A loop phenylalanine, set just after a pair of aspartates, was the most distinctive residue of this site on the S-layer homology domain-containing protein from Pontibacillus. The binder was a nanobody (VHH). All structures and effects on binding described here were computed, and none was tested experimentally.

Target sequence: MKFKDFDKDDFGFKEVQDLVMKDIIHGFMDNTFKPQNKITVRQAEILLENSTDEEVEVEMEGDLTFGKLAELFVDTLDLGETGSFEENVETMKDAGIFTEVEYTANDNVPRVKFSIFLHRALNN

Starting binder: QVQLQESGGGLVQAGGSLRLSCAASGSISSLYFMTWYRQAPGKQREWVATMGSSGTTNYASSVEGRFTLSRDNAKNTVYLQMNSLKPEDTAVYYCNLVDIRRNYWGQGTQVTVSS

Numbering is sequential along each chain rather than by an antibody scheme, and residues belong to the binder unless marked as the target's. In the starting model, L31 and F33 of CDR1 and I100 of CDR3 gathered around that phenylalanine, target F11. CDR2 lay along target D5, D7, D10 and Q36, while CDR3 also reached target V101, E102, N108, P110 and K113. This design served as the first lead.

Entry for the F33N+S53Y+R102I variant. Predicted verdict: greatly impaired binder. No reliable pose emerged. F33 had packed against target F6, D10, F11, P35 and V112, R102 had formed a salt bridge with target E102, and S53 had only grazed target D10. Losing the aromatic ring was a plausible cause, though the changes could not be separated.

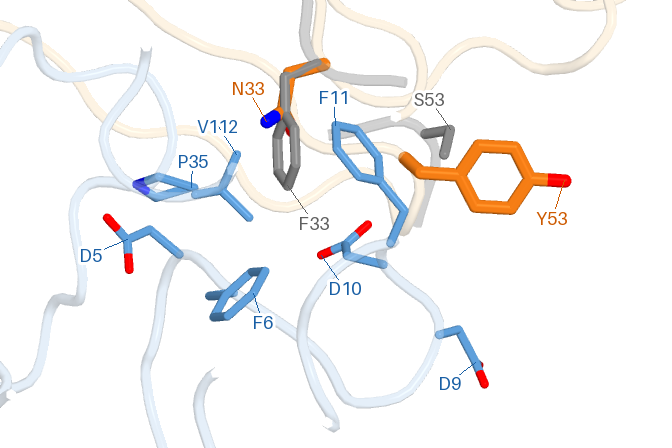
F33N and S53Y laid onto the earlier pose near target F6, D10, F11, P35 and V112, with old side chains gray, new ones orange and target residues blue. Only one of the repeated predictions is pictured each time, with dashes for its possible hydrogen bonds; some don't hold up in repeat predictions, and the text doesn't count them.

With S53N in place, predicted binding rose sharply. Where serine had merely brushed target D10, this CDR2 asparagine hydrogen-bonded to the backbone of target D9 and F11, packed against target D10 and bonded to it through its own backbone. The longer amide apparently reached main-chain groups that the hydroxyl could not. I100 also gained contact with target I116, and the variant became the current lead.

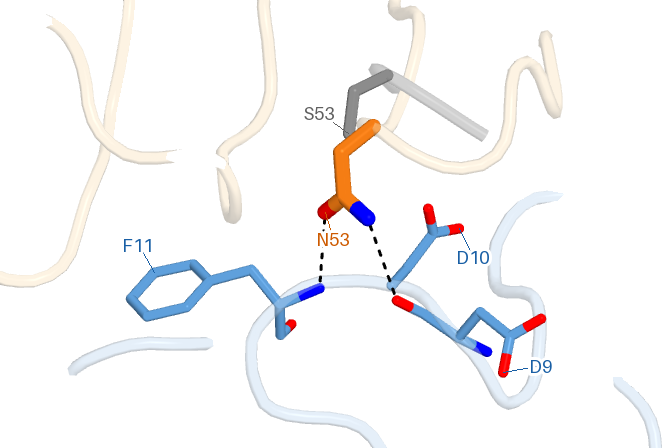
S53N beside target D9, D10 and F11.

In this binder, Y32F+N53L+V98L greatly reduced predicted binding, leaving no dependable pose. Y32 had skimmed target F11, and V98 had rested on target P110 and K113. Leucine resembles asparagine in size but has no polar group, so lost hydrogen bonds at position 53 were the likeliest explanation.

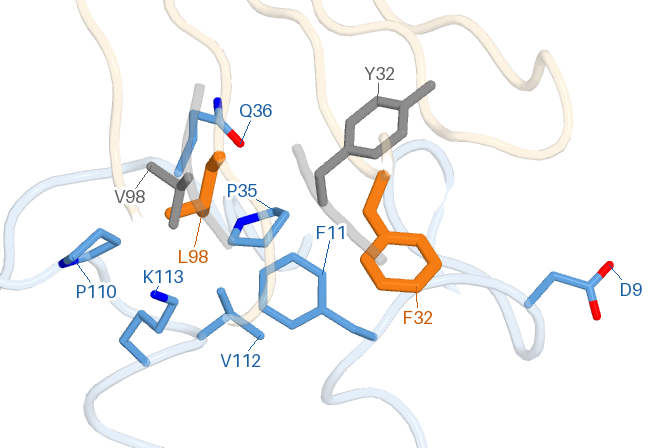
V98L and Y32F with target F11, P110, V112 and K113.

Entry for the I100F variant. Predicted verdict: severely impaired binder. I100 had packed against target F11 and I116, with its backbone bonded to target Y103. The variant could not be placed with confidence, suggesting that a rigid ring fitted this hydrophobic spot less well than an aliphatic chain.

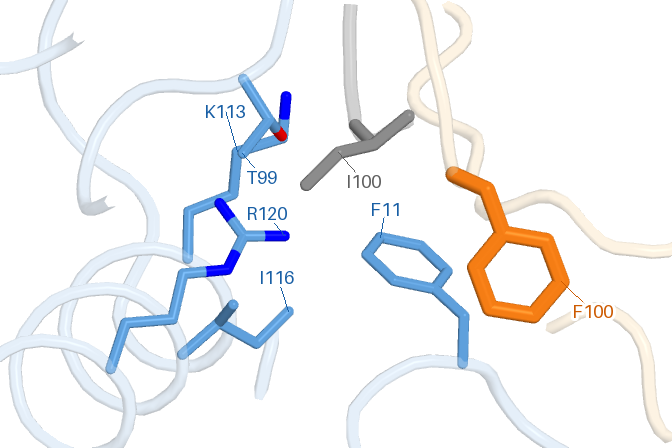
I100F among target F11, T99, K113, I116 and R120.

With G52S in place, computed binding fell steeply. G52 had lightly touched target D10, and serine made only glancing contact with target D5 and D10, while I100 lost its packing on target I116. These small differences did not explain so large a drop.

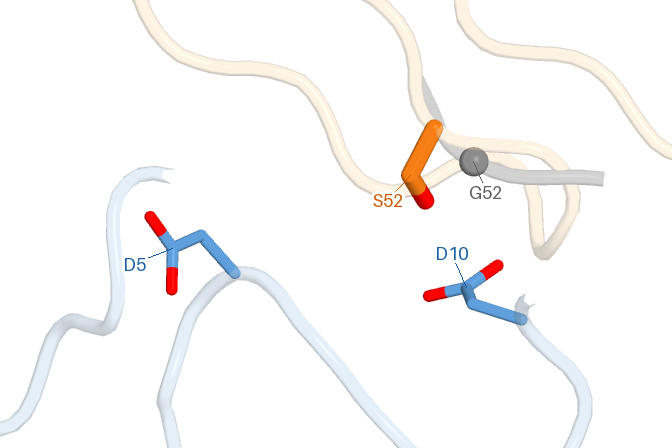
G52S next to target D5 and D10.

In this binder, D99E+R101P strongly reduced expected binding, and the pose became uncertain. The backbone of D99 had hydrogen-bonded to target K113, whereas R101 had only skirted target V101, E102, Y103 and K113. Proline restricts the main chain and may have distorted CDR3, but it was not tested alone.

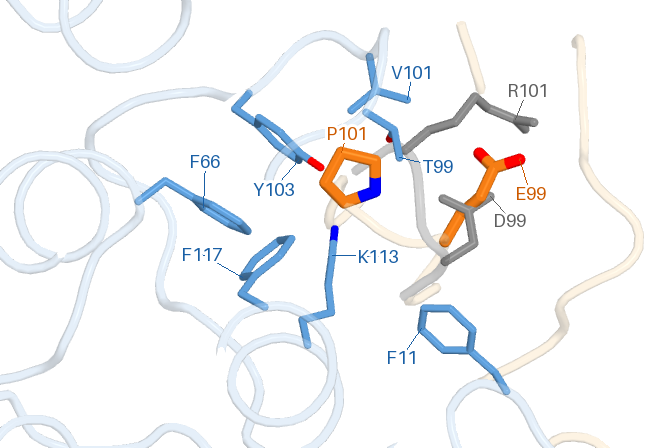
R101P and D99E overlaid on the earlier pose near target V101, Y103 and K113.

Entry for the N53G variant. Computed verdict: greatly impaired binder. Glycine removed the amide that had held the backbone of target D9 and F11, and no convincing complex formed. This isolated change supported the importance of those bonds, although added loop flexibility may also have contributed.

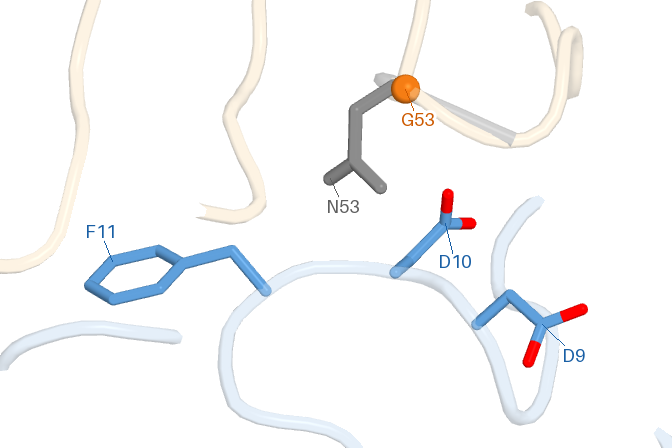
N53G beside target D9, D10 and F11.

With T50Q+D99M in place, predicted binding fell heavily. T50 had packed against target Q36, and D99 had met target K113 through its backbone. Both replacements were longer and one removed a charge, but without a trustworthy pose the cause remained open.

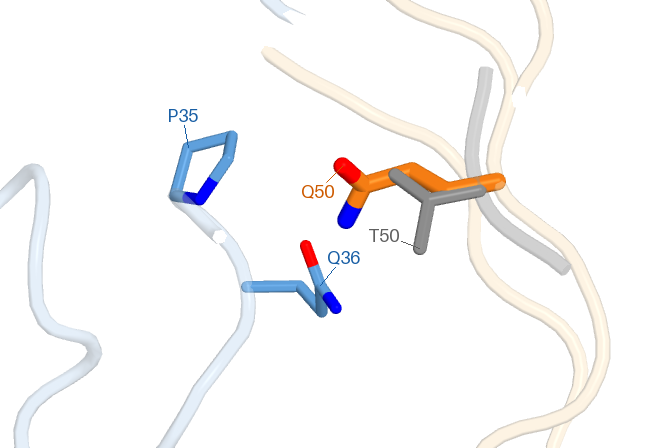
T50Q overlaid on the earlier pose beside target P35 and Q36.

In this binder, S54Y greatly reduced modeled binding. S54 had sat against target D7 and hydrogen-bonded to target D10 through both side chain and backbone. The variant found no settled pose, probably because tyrosine was too bulky for such a close approach to the acidic loop.

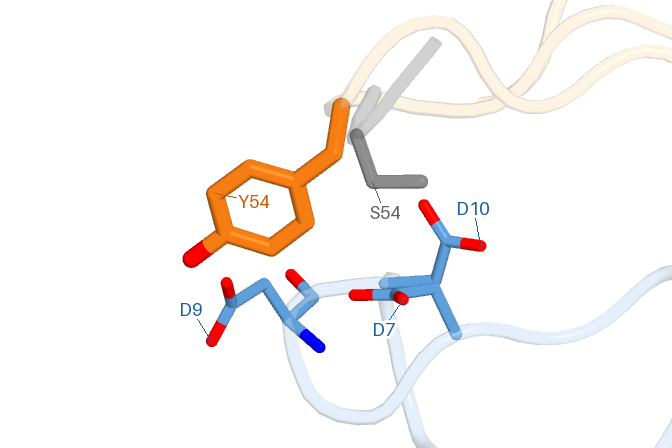
S54Y laid onto the earlier pose near target D7, D9 and D10.

Entry for the V98E+I100L variant. Predicted verdict: improved binder. V98 had simply packed against target P110 and K113. Glutamate formed a salt bridge with that lysine, hydrogen-bonded to target Y103 and packed on target V101 and K113. Position 100 traded its earlier contacts for a backbone hydrogen bond to target T99.

The pose shifted, bringing framework Q44 into hydrogen bonds with target N106 and N108, and R45 with target T104, while F33 lost its packing on target F6, D10 and P35. Charge pairing with the lysine plausibly helped, though neither change was isolated. Both were carried forward in the current lead.

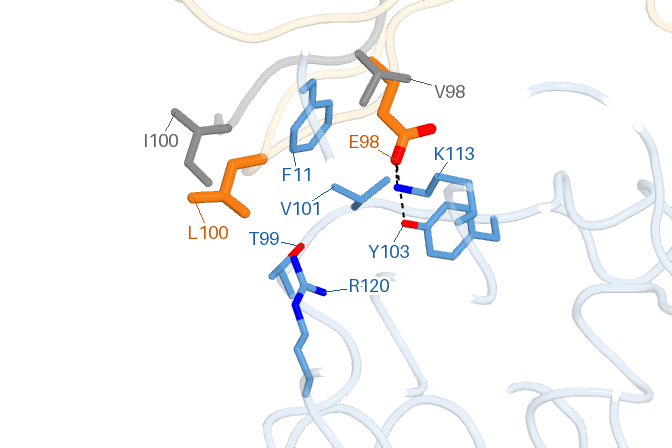
V98E and I100L near target T99, V101, Y103 and K113, with the old binder laid onto the new pose.

With F33W+S54A+R102K in place, predicted binding rose. F33 had packed on target F11 and V112. Tryptophan kept those contacts, extended to target K113 and I116, and hydrogen-bonded to the backbone of target F11, as its larger ring and NH group allow. A54 gave up the hydroxyl bond to target D10 but kept the backbone bond and nestled against target D7, D9 and D10, and N53 regained packing on target D10. K102, like the arginine, hardly touched target V101. The contacts pointed to tryptophan without proving its share, and all three changes entered the current lead.

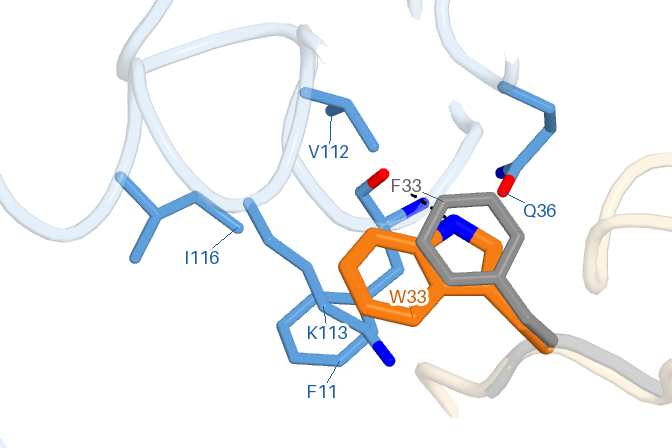
F33W among target F11, V112, K113 and I116.

In this binder, A54N sharply reduced computed binding and left no credible pose. Alanine had fitted closely against target D7, D9 and D10. Since serine had also been accommodated and tyrosine had not, the position appeared to have room only for a small side chain.

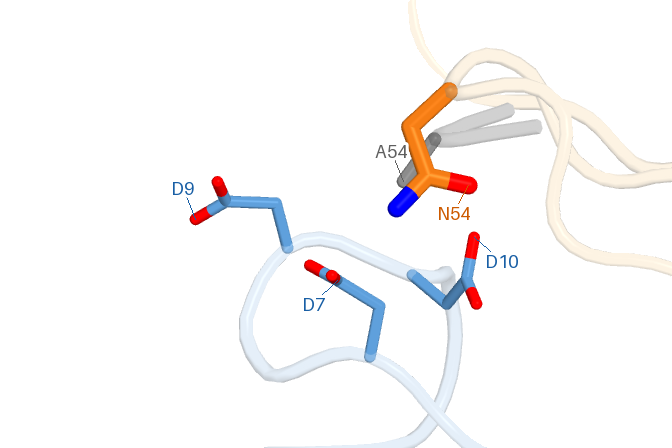
A54N overlaid on the earlier pose near target D7, D9 and D10.

Entry for the W33Y+N58K+R101Q variant. Predicted verdict: severely impaired binder. Its placement was unresolved. W33 had bridged target F11 and the helix carrying target I116, N58 had bonded to the backbone of target D5 and packed on target P35 and Q36, and R101 had paired backbone to backbone with target V101. Glutamine could in principle keep that last bond, so suspicion fell more on the other changes.

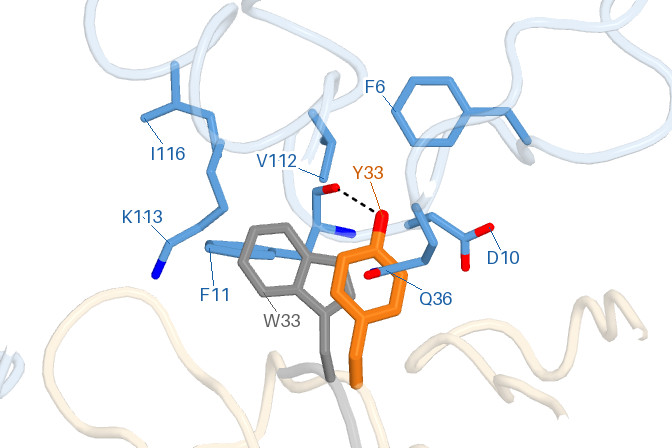
W33Y with target F11, V112, K113 and I116.

With T50F+T56E+N58I in place, expected binding fell steeply, and no reliable complex was modeled. T50 had rested on target Q36, T56 had packed on target D5 and hydrogen-bonded to target D10, and N58 had held the backbone of target D5. Glutamate may have been repelled by these aspartates, although the added bulk at 50 or the lost amide at 58 could also have been responsible.

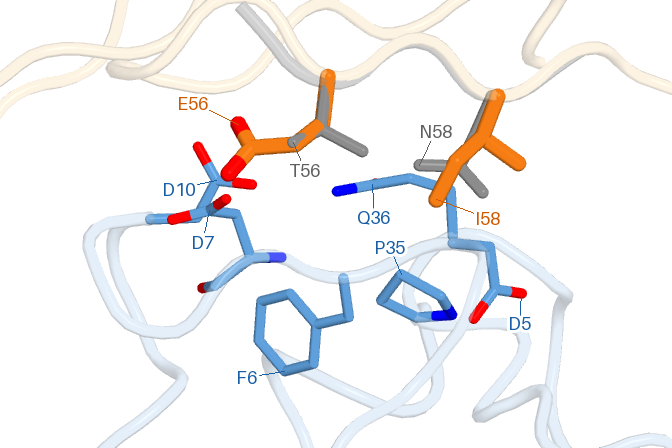
T56E and N58I laid onto the earlier pose near target D5, D7, D10, P35 and Q36.

In this binder, T50I+N53K+N58H greatly reduced predicted binding, with no clear pose. The changes altered the contact with target Q36 and removed both CDR2 asparagines that had bonded to the target's backbone. Lysine's positive charge, though seemingly suited to an acidic loop, did not rescue the combination.

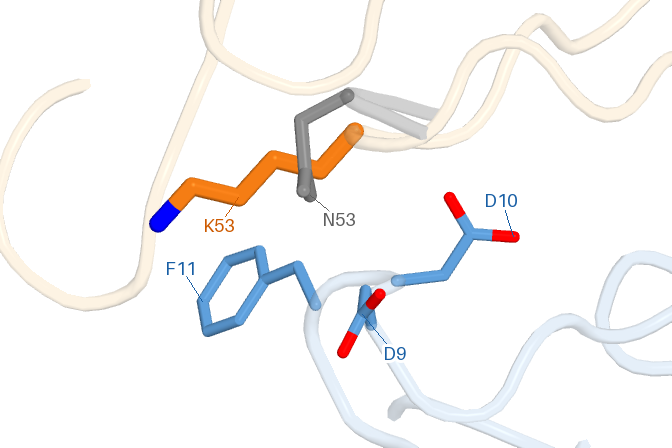
N53K overlaid on the earlier pose beside target D9, D10 and F11.

Entry for the L31Y+N53R+N58S variant. Computed verdict: impaired binder. L31 had packed on target F11, but Y31 made no lasting contact, and Y32 took up packing there. Of the asparagine's contacts, R53 kept only the bond to the backbone of target D9. S58 still touched target Q36 but lost target D5 and P35. W33 also lost its hydrogen bond to target F11, and A54 its packing on target D10, suggesting a looser grip along the whole loop.

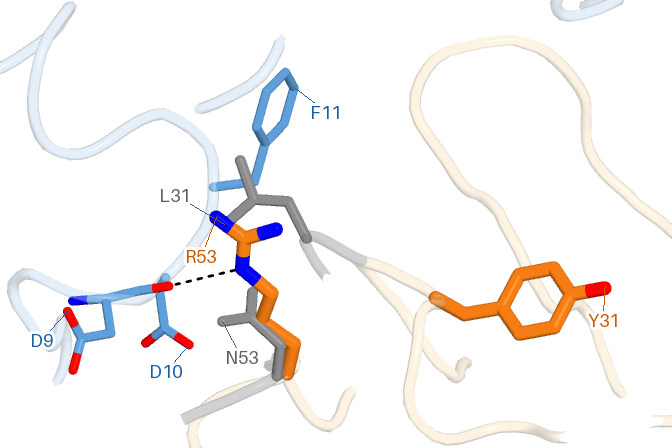
N53R and L31Y beside target D9, D10 and F11.

With N53P in place, modeled binding fell sharply, and the binder had no well-defined position. Proline lacks both a side-chain amide and a backbone NH, so it probably could not reproduce the hydrogen bonds that N53 had made to target D9, D10 and F11.

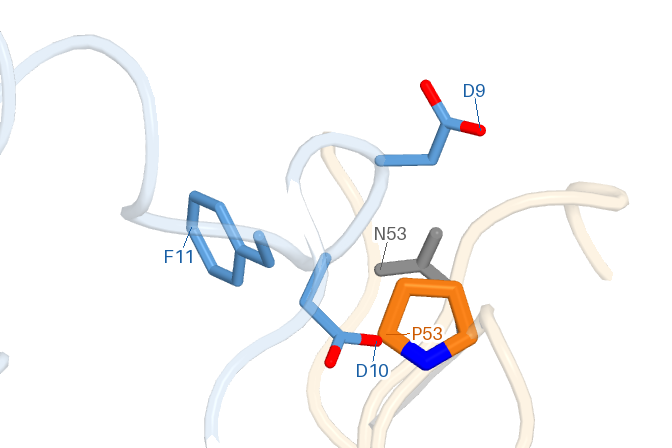
N53P laid onto the earlier pose beside target D9, D10 and F11.

In this binder, W33M+E98Y strongly reduced predicted binding. Of tryptophan's contacts, methionine retained only the packing on target F11. Y98 packed against target F11, E100 and K113 and hydrogen-bonded to target E100, but the salt bridge to target K113 and the bond to target Y103 were gone. Hydrogen bonds from R45, L100 and N103 to target T104, T99 and E102, respectively, disappeared too. The new contacts apparently could not offset these losses.

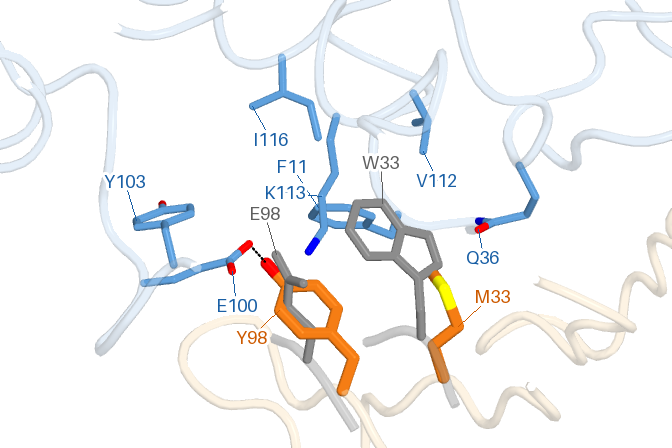
E98Y and W33M among target F11, E100, Y103, K113 and I116.

Entry for the Y32R+E98D+K102Y variant. Predicted verdict: impaired binder. D98 kept the salt bridge with target K113 but lost target V101 and Y103, presumably through its shorter reach. Position 32 still only grazed target F11, and Y102 packed on target E100 where lysine had brushed target V101. N53 gained packing on target F11 and L100 on target I116, but W33 lost its hydrogen bond to the former and its packing on the latter.

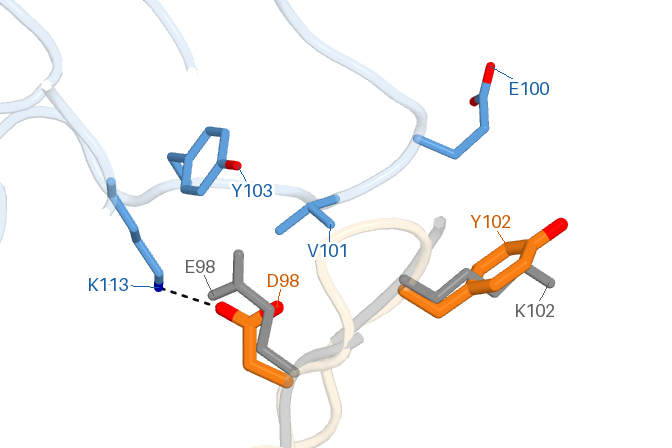
E98D and K102Y with target E100, V101, Y103 and K113.

The best design overall carried F33W+S53N+S54A+V98E+I100L+R102K. Its interface was modeled with confidence, and its predicted binding was far better than that of the starting binder.

Final binder: QVQLQESGGGLVQAGGSLRLSCAASGSISSLYWMTWYRQAPGKQREWVATMGNAGTTNYASSVEGRFTLSRDNAKNTVYLQMNSLKPEDTAVYYCNLEDLRKNYWGQGTQVTVSS

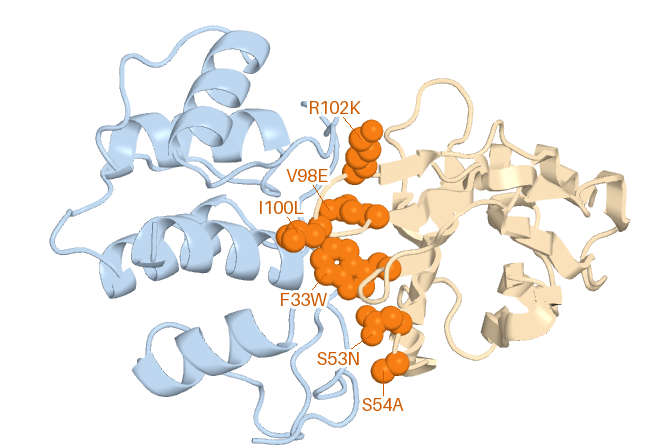
The whole final complex, with the target pale blue, the binder pale orange and side chains that differ from the start shown as orange spheres.

The predictions favored a binder that surrounded target F11 with hydrophobic side chains and hydrogen-bonded to the loop carrying it. The clearest preference was for asparagine at 53, the only change that helped when made alone. It was accompanied by glycine at 52 and a small residue, alanine or serine, at 54, with T50, T56 and N58 covering target D5, D10, P35 and Q36. Tryptophan at 33 spanned target F11 and the neighboring helix, supported by aliphatic residues at 31 and 100. Glutamate at 98 offered both the charge for target K113 and the length for target Y103, in a pose that also engaged the CDR3 backbone and framework Q44 and R45. The preferences at 33 and 98 rested on combined changes.

The predictions argued against replacing N53, enlarging 52 or 54, or putting an aromatic ring at 100. More tentatively, they disfavored a smaller residue at 33, a shorter or aromatic one at 98, proline at 101, and an acid at 56 facing the target's aspartates.